# Design review: a minibinder for an Actinomycetes PAS sensor domain

Target, a PAS sensor domain-containing protein from Actinomycetes: MNRTIAEAALDSAEDAIITVDTTGHITSWNPAAQTVFGHSADEAIGQTLALIIPAEHRARHMAGFHHAMDSGNLTHEGRPARVIGTKADGAHIDLEMTLGVIDGENDAPSGVVAVLRRGATEPISFVP

Starting binder, 84 residues: SAEERRERIRELARRLAEDPEMRASMLAMKALVEAGEPEGSEAFERADRAIERLVRAELRRNGMDDDDAAWTLMFALFSIFFHQ

Modelled complex:
């Protein structure tokens, strides 16, 4: 089977790339997402983002998600946000995340793409 | 069915959105997000804990306290406050 350019890019990316639909369900999960979170694509697709978000951080992630859907942009557009993810083994992982809105028909959103990478040695978003 | 359960939870969200403590917490969270407050701040932590506590308490009162219900209730609440 021939891979498309998009598939090759997703498969080759070092960053986790996850898409979710307008109801918050995971619609794609690249190989880097499996490396980062420990869930296979088969396990993750169809689940909600609760799969990878610590319970105590759900409100802030949902607020960010709904803000992005409502405004069409990330809070701090173009800037990474620091987030804590939950891996399949229950461990927490410190990540930087960039969100983008996925356009649907008639410029209505069809979902959100999250690009995630492991945080640096020190979290950057510790703002005084 | 699962969809009927989720619709019942969305109705709970509409009622819970009228609760003064829930409103205060949701509006605080909305303001933090719109202002671009860094996600590690104590203000974010306070809003997170308050919303989670209120959501779980409401679900327990209705015999539905599990992760799917919590996700659904929270999702519906944020839809209400951000869609307005």
């Amino acid at each position: 089977m021939n891979r498309t350019i998009a598939e090759a890019a997703l498969d080759s990316a070092e960053d986790a790339i996850i898409t979710v639909d307008t109801t918050g369900h995971i619609t794609s999960w690249n190989p880097a997402a499996q490396t980062v979170f420990g869930h296979s694509a088969d396990e993750a697709i169809g689940q909600t983002l609760a799969l990878i978000i610590p319970a105590e951080h759900r409100a802030r992630h949902m607020a960010g998600f709904h803000h992005a859907m409502d405004s069409g942009n990330l809070t701090h557009e173009g800037r990474p946000a620091r987030v804590i993810g939950t891996k399949a083994d229950g461990a927490h992982i410190d990540l930087e995340m960039t969100l983008g809105v996925i356009d649907g028909e008639n410029d209505a959103p069809s979902g959100v793409v999250a690009v995630l990478r492991r945080g640096a040695t020190e979290p950057i978003s510790f703002v005084p | 069915s699962a969809e009927e359960r989720r619709e019942r939870i969305r109705e709970l969200a509409r009622r819970l959105a009228e609760d003064p403590e829930m409103r205060a917490s949701m509006l605080a969270m909305k303001a933090l997000v719109e202002a671009g407050e860094p996600e590690g701040s104590e203000a974010f932590e306070r809003a997170d804990r308050a919303i989670e506590r209120l959501v779980r308490a409401e679900l327990r009162r209705n015999g539905m306290d599990d992760d799917d219900a919590a996700w659904t209730l929270m999702f519906a609440l944020f839809s209400i406050f951000f869609h307005q």

The site centred on the target's helical stretch from Glu56 to Asp70, flanked by Thr23 to His25 and Thr48 to Ala50. The binder's fourth helix laid Trp71, Met74, Phe75, Phe78 and Phe82 across it, while acidic binder residues paired with target Arg58 and Arg60. All structures and outcomes here were computed, and none was tested experimentally.

Each variant was built on the best design so far, the incumbent, and compared with it. Replacements came in pairs, so their separate effects could only be inferred.

## 1. Binder positions 39 and 71

Isoleucine in place of Glu39 and tyrosine in place of Trp71 were predicted to shift binding unfavorably. Glu39, in a loop, had only grazed the target, whereas Trp71 had rested against target Thr48, Leu49, Ala50 and Met62. The variant had no reliable placement, so contacts could not explain the result.

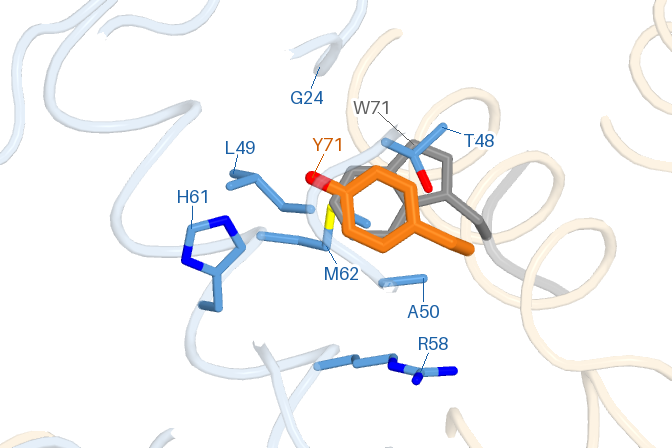
Tyrosine in place of Trp71 near target Thr48, Leu49, Ala50 and Met62, with the old side chain gray, the new one orange and target residues blue. The close-ups each come from a single predicted structure, whose polar contacts are dashed; the text goes by what most predictions agree on, which may be fewer bonds.

## 2. Binder positions 33 and 79

With threonine introduced in place of both Val33 and Ser79, modelled binding weakened. Position 33, in the second helix, still touched target Ala63 and His67, and position 79 still hydrogen-bonded to target His66. These unchanged contacts left the decline unexplained.

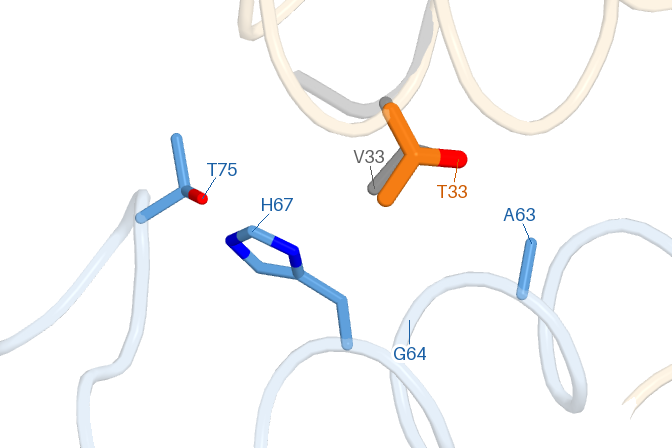
Threonine in place of Val33, near target Ala63 and His67.

## 3. Binder positions 75 and 79

When methionine was put in place of Phe75 and glycine in place of Ser79, predicted binding strengthened greatly. Met75 kept the phenylalanine's contacts with target Thr23, Met62, Phe65 and His66 but gave up Gly24. Both new residues formed backbone hydrogen bonds to target His66. A flexible side chain and a minimal neighbor may have let the fourth helix settle more snugly.

The binder also shifted, gaining a salt bridge from its Arg6 to target Asp21 and a backbone hydrogen bond from its Glu37 to target Arg60, while the second helix lost some packing. This variant became the incumbent.

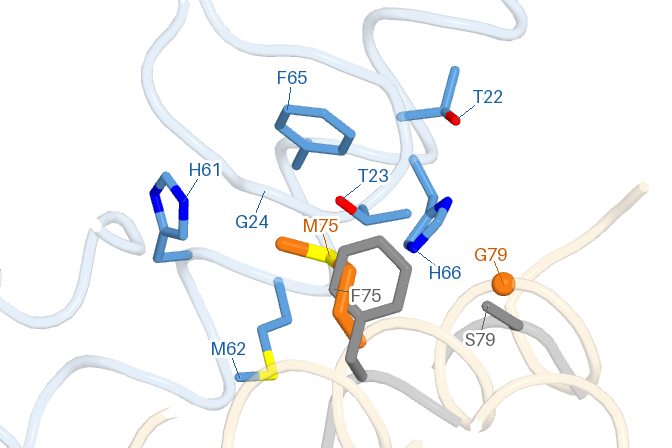
Methionine in place of Phe75 and glycine in place of Ser79, near target Thr23, Met62, Phe65 and His66.

## 4. Binder positions 44 and 71

The expectation for tryptophan in place of Phe44 and tyrosine in place of Trp71 was stronger binding. In the third helix, the larger ring at 44 added target Arg60 to its contact with Ala59. Tyr71 kept target Thr48 to Ala50 and Met62, traded Ile53 and Arg58 for Gly24 and His61, and hydrogen-bonded to that histidine. Both replacements were carried forward. Tyr71 had also appeared in the first variant, so its partner or the surrounding design probably mattered.

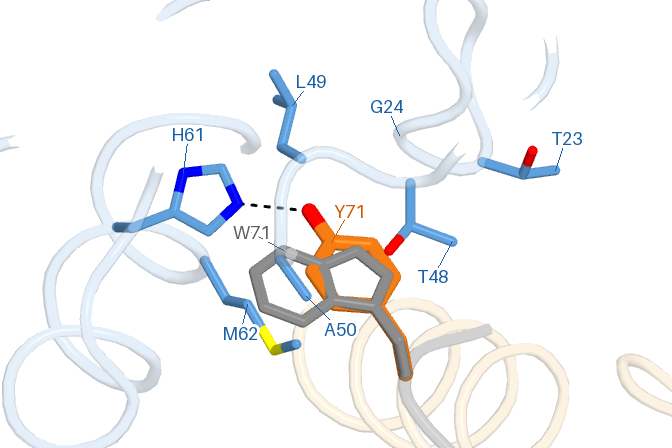
Tyrosine in place of Trp71, near target Gly24, Leu49, His61 and Met62.

## 5. Binder positions 33 and 39

Isoleucine in place of both Val33 and Glu39 shifted predicted binding favorably. Val33 had by then only brushed target Ala63, and the longer Ile33 reached Ala59. Ile39 surrendered a salt bridge to target Arg60 and a hydrogen bond to His57, but lay against both residues and Glu56. Covering the nonpolar parts of these side chains may have been worth more than exposed polar bonds. Both isoleucines were kept.

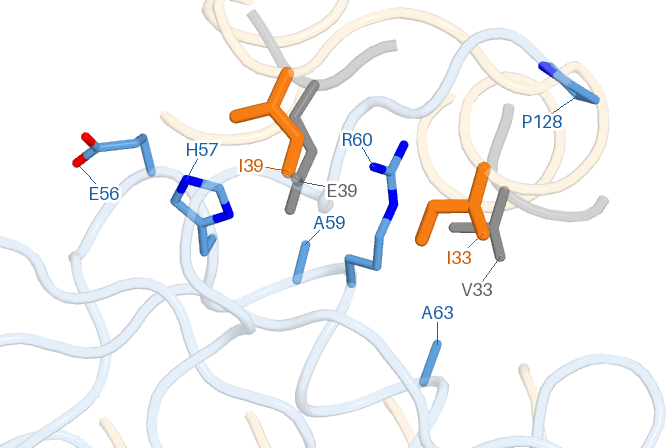
Isoleucine in place of Glu39 and Val33, near target Glu56, His57, Ala59 and Arg60.

## 6. Binder positions 33 and 74

With threonine in place of Ile33 and leucine in place of Met74, computed binding weakened sharply. Ile33 had contacted target Ala59, and Met74 had lain against target Arg58 and Met62. No dependable pose emerged, though this second setback involving Thr33 hinted that a hydroxyl suited that position poorly.

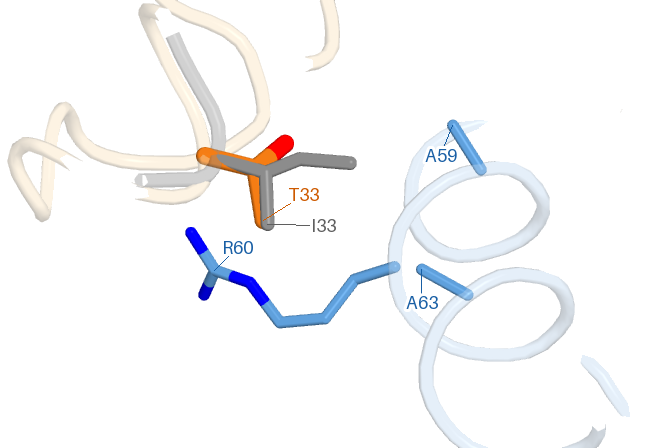
Threonine in place of Ile33, laid onto the earlier design's pose near target Ala59, Arg60 and Ala63.

## 7. Binder positions 37 and 75

When aspartate was put in place of both Glu37 and Met75, predicted binding fell steeply. Loop residue 37 lost its bond to target Arg60. Asp75 hydrogen-bonded to target His66 but no longer packed against it or Phe65. The binder moved, breaking the bridge from its Arg6 to target Asp21. A short, charged side chain was probably a poor match for the largely nonpolar patch at 75.

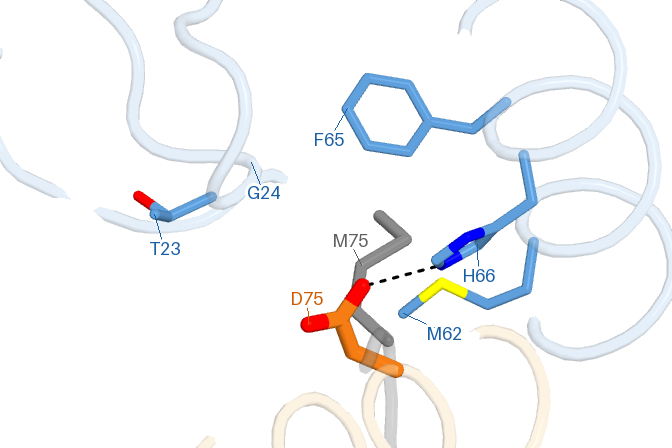
Aspartate in place of Met75, near target Met62, Phe65 and His66.

## 8. Binder positions 48 and 75

Methionine in place of Asp48 and leucine in place of Met75 were expected to weaken binding greatly. The first removed a charge that had paired with target Arg58, and the second put a branched side chain where methionine had met target Met62, Phe65 and His66. Either could have mattered, since the complex could not be modelled with confidence.

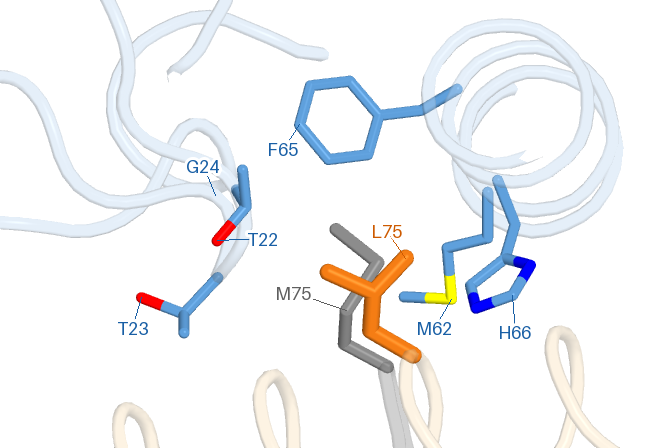
Leucine in place of Met75, near target Met62, Phe65 and His66.

## 9. Binder positions 72 and 75

Glutamate in place of Thr72 and histidine in place of Met75, placed in the incumbent, shifted modelled binding very unfavorably. Glu72 turned a glancing contact with target His25 into a hydrogen bond. His75 bonded to the backbone of target Thr22 but lost Phe65. The binder shifted, separating its Arg6 from target Asp21 and its Ile39 from target Glu56 and His57. The new hydrogen bonds apparently did not repay these losses.

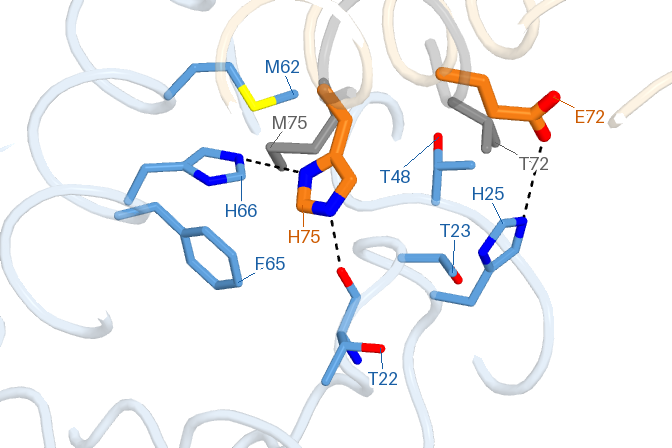
Histidine in place of Met75 and glutamate in place of Thr72, near target Thr22, His25, Met62 and His66.

## 10. Binder positions 52 and 78

With aspartate introduced in place of Glu52 and methionine in place of Phe78, predicted binding became far weaker. Glu52 had formed a salt bridge with target Arg58, and Phe78 had covered target Ala59, Met62 and Ala63. The shorter acid or the missing ring might have been responsible, but no trustworthy pose was available to tell.

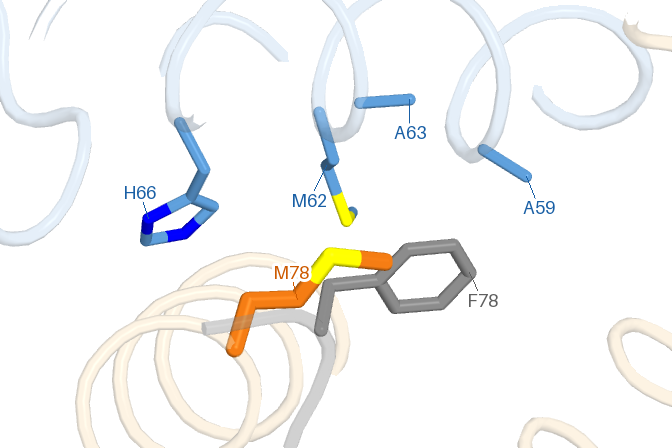
Methionine in place of Phe78, near target Ala59, Met62 and Ala63.

## 11. Binder positions 52 and 83

When tryptophan was put in place of Glu52 and serine in place of His83, computed binding weakened. Trp52 found no lasting contact, and target Arg58 lost its links to binder positions 48, 52 and 74. Ser83, near the binder's end, seemed too short to keep the histidine's hydrogen bond to target Asp70.

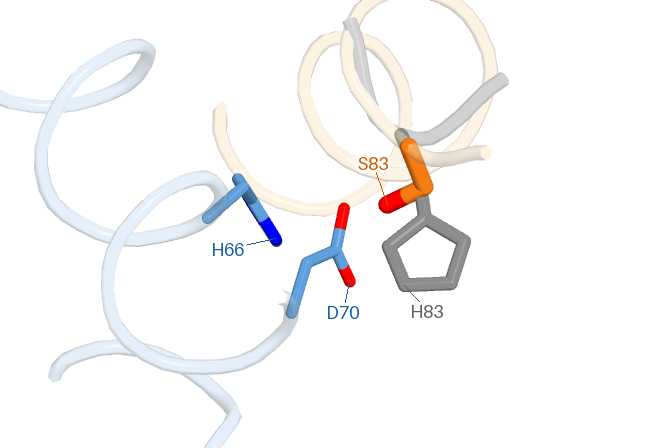
Serine in place of His83, near target His66 and Asp70.

## 12. Binder positions 37 and 68

Alanine in place of Glu37 and histidine in place of Asp68 were expected to leave binding about unchanged. Ala37 lost the backbone bond to target Arg60. His68, in the fourth helix, exchanged a hydrogen bond with target His25 for bonds to Gln47 and Thr48. Gains and losses may have balanced, and the incumbent stayed.

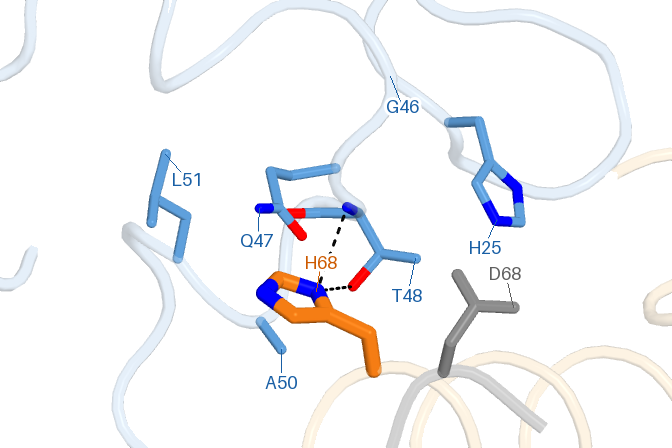
Histidine in place of Asp68, near target His25, Gln47 and Thr48.

## 13. Binder positions 78 and 82

Tyrosine in place of Phe78 and tryptophan in place of Phe82 left predicted binding roughly where it was. Tyr78 still covered target Ala59, Met62 and Ala63, and Trp82 still met Ala63. The larger aromatics seemed to fit without finding new partners, and neither was adopted.

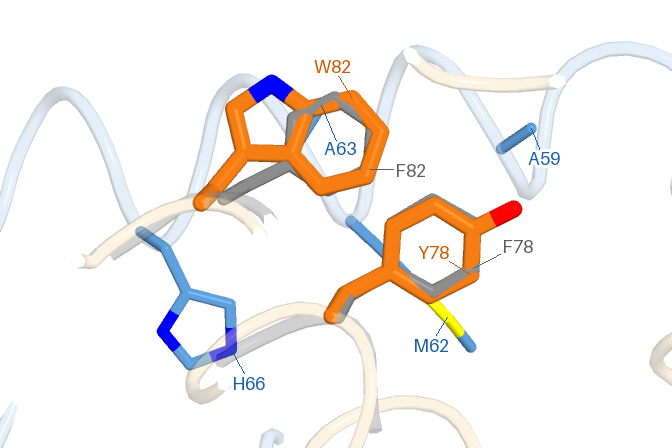
Tyrosine in place of Phe78 and tryptophan in place of Phe82, near target Ala59, Met62 and Ala63.

## 14. Binder positions 39 and 74

With arginine in place of Ile39 and aspartate in place of Met74, modelled binding dropped sharply. Arg39 hydrogen-bonded to target His57 but brought positive charge close to target Arg60. Asp74 kept target Met62 and lost Arg58, whose salt bridges to binder Asp48 and Glu52 also vanished. Repulsion and lost packing were both plausible causes.

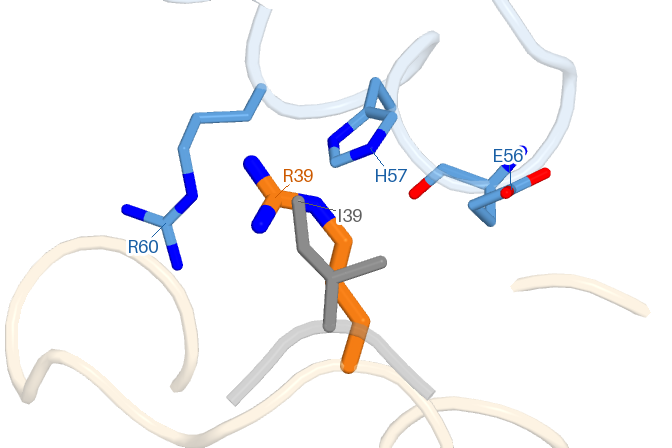
Arginine in place of Ile39, near target Glu56, His57 and Arg60.

## 15. Binder positions 33 and 79

When phenylalanine was put in place of Ile33 and histidine in place of Gly79, predicted binding weakened greatly. Phe33 left target Ala59 for Arg60, Ala63, Gly64 and His67. His79 touched target His66 but lacked glycine's backbone bond. Added bulk may have unseated the binder, whose Asp48 and Asp68 lost their bonds to target Arg58 and His25, respectively.

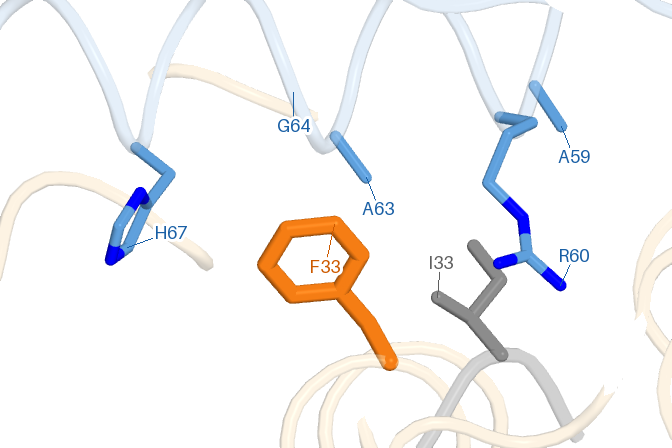
Phenylalanine in place of Ile33, near target Arg60, Ala63, Gly64 and His67.

## 16. Binder positions 68 and 72

The expectation for tyrosine in place of Asp68 and leucine in place of Thr72 was much weaker binding. Both original residues had faced target His25, with Asp68 hydrogen-bonded to it. Larger, less polar side chains may have suited this edge poorly, though the pose was too uncertain to show it.

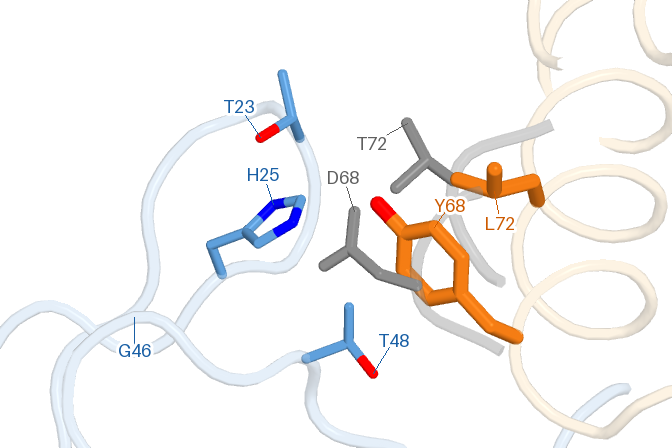
Tyrosine in place of Asp68 and leucine in place of Thr72, near target His25 and Thr48.

## The resulting design

The best design was variant 5, carrying Ile33, Ile39, Trp44, Tyr71, Met75 and Gly79. Its interface was modelled confidently, and its predicted binding was far stronger than the starting binder's.

Final binder: SAEERRERIRELARRLAEDPEMRASMLAMKALIEAGEPIGSEAWERADRAIERLVRAELRRNGMDDDDAAYTLMMALFGIFFHQ

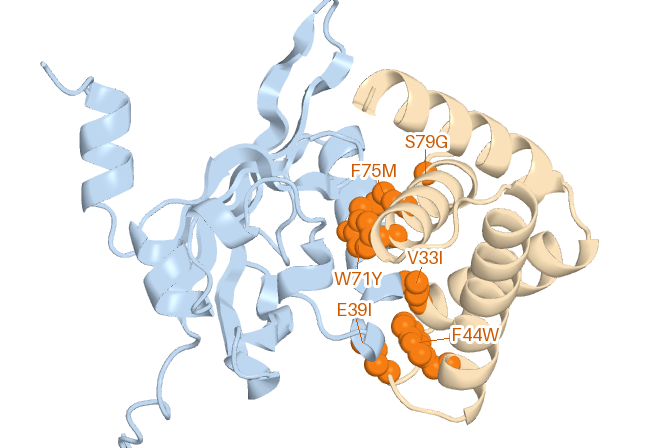
The final complex, with the target pale blue, the binder pale orange and side chains that differ from the start as orange spheres.

## What the target wants from a binder

The predictions favored a largely nonpolar fourth helix over target Met62: tyrosine at binder position 71, methionines at 74 and 75, and aromatics at 78 and 82, where larger rings were tolerated. The largest gain came from Met75 together with Gly79, both bonding through the backbone to target His66.

Around this core, the predictions favored binder Ile33, Ile39 and Trp44 against target Glu56 to Arg60. The best design also paired its Asp48 and Glu52 with target Arg58, its Arg6 with target Asp21, and its His83 with target Asp70. Binder positions 37 and 68 tolerated alanine and histidine together.

With the caveat that every replacement had a partner, the predictions argued against replacing either methionine, enlarging Gly79, using threonine or phenylalanine at 33, putting large nonpolar residues at 68 and 72, bringing positive charge near target Arg60, or disturbing the acids at target Arg58.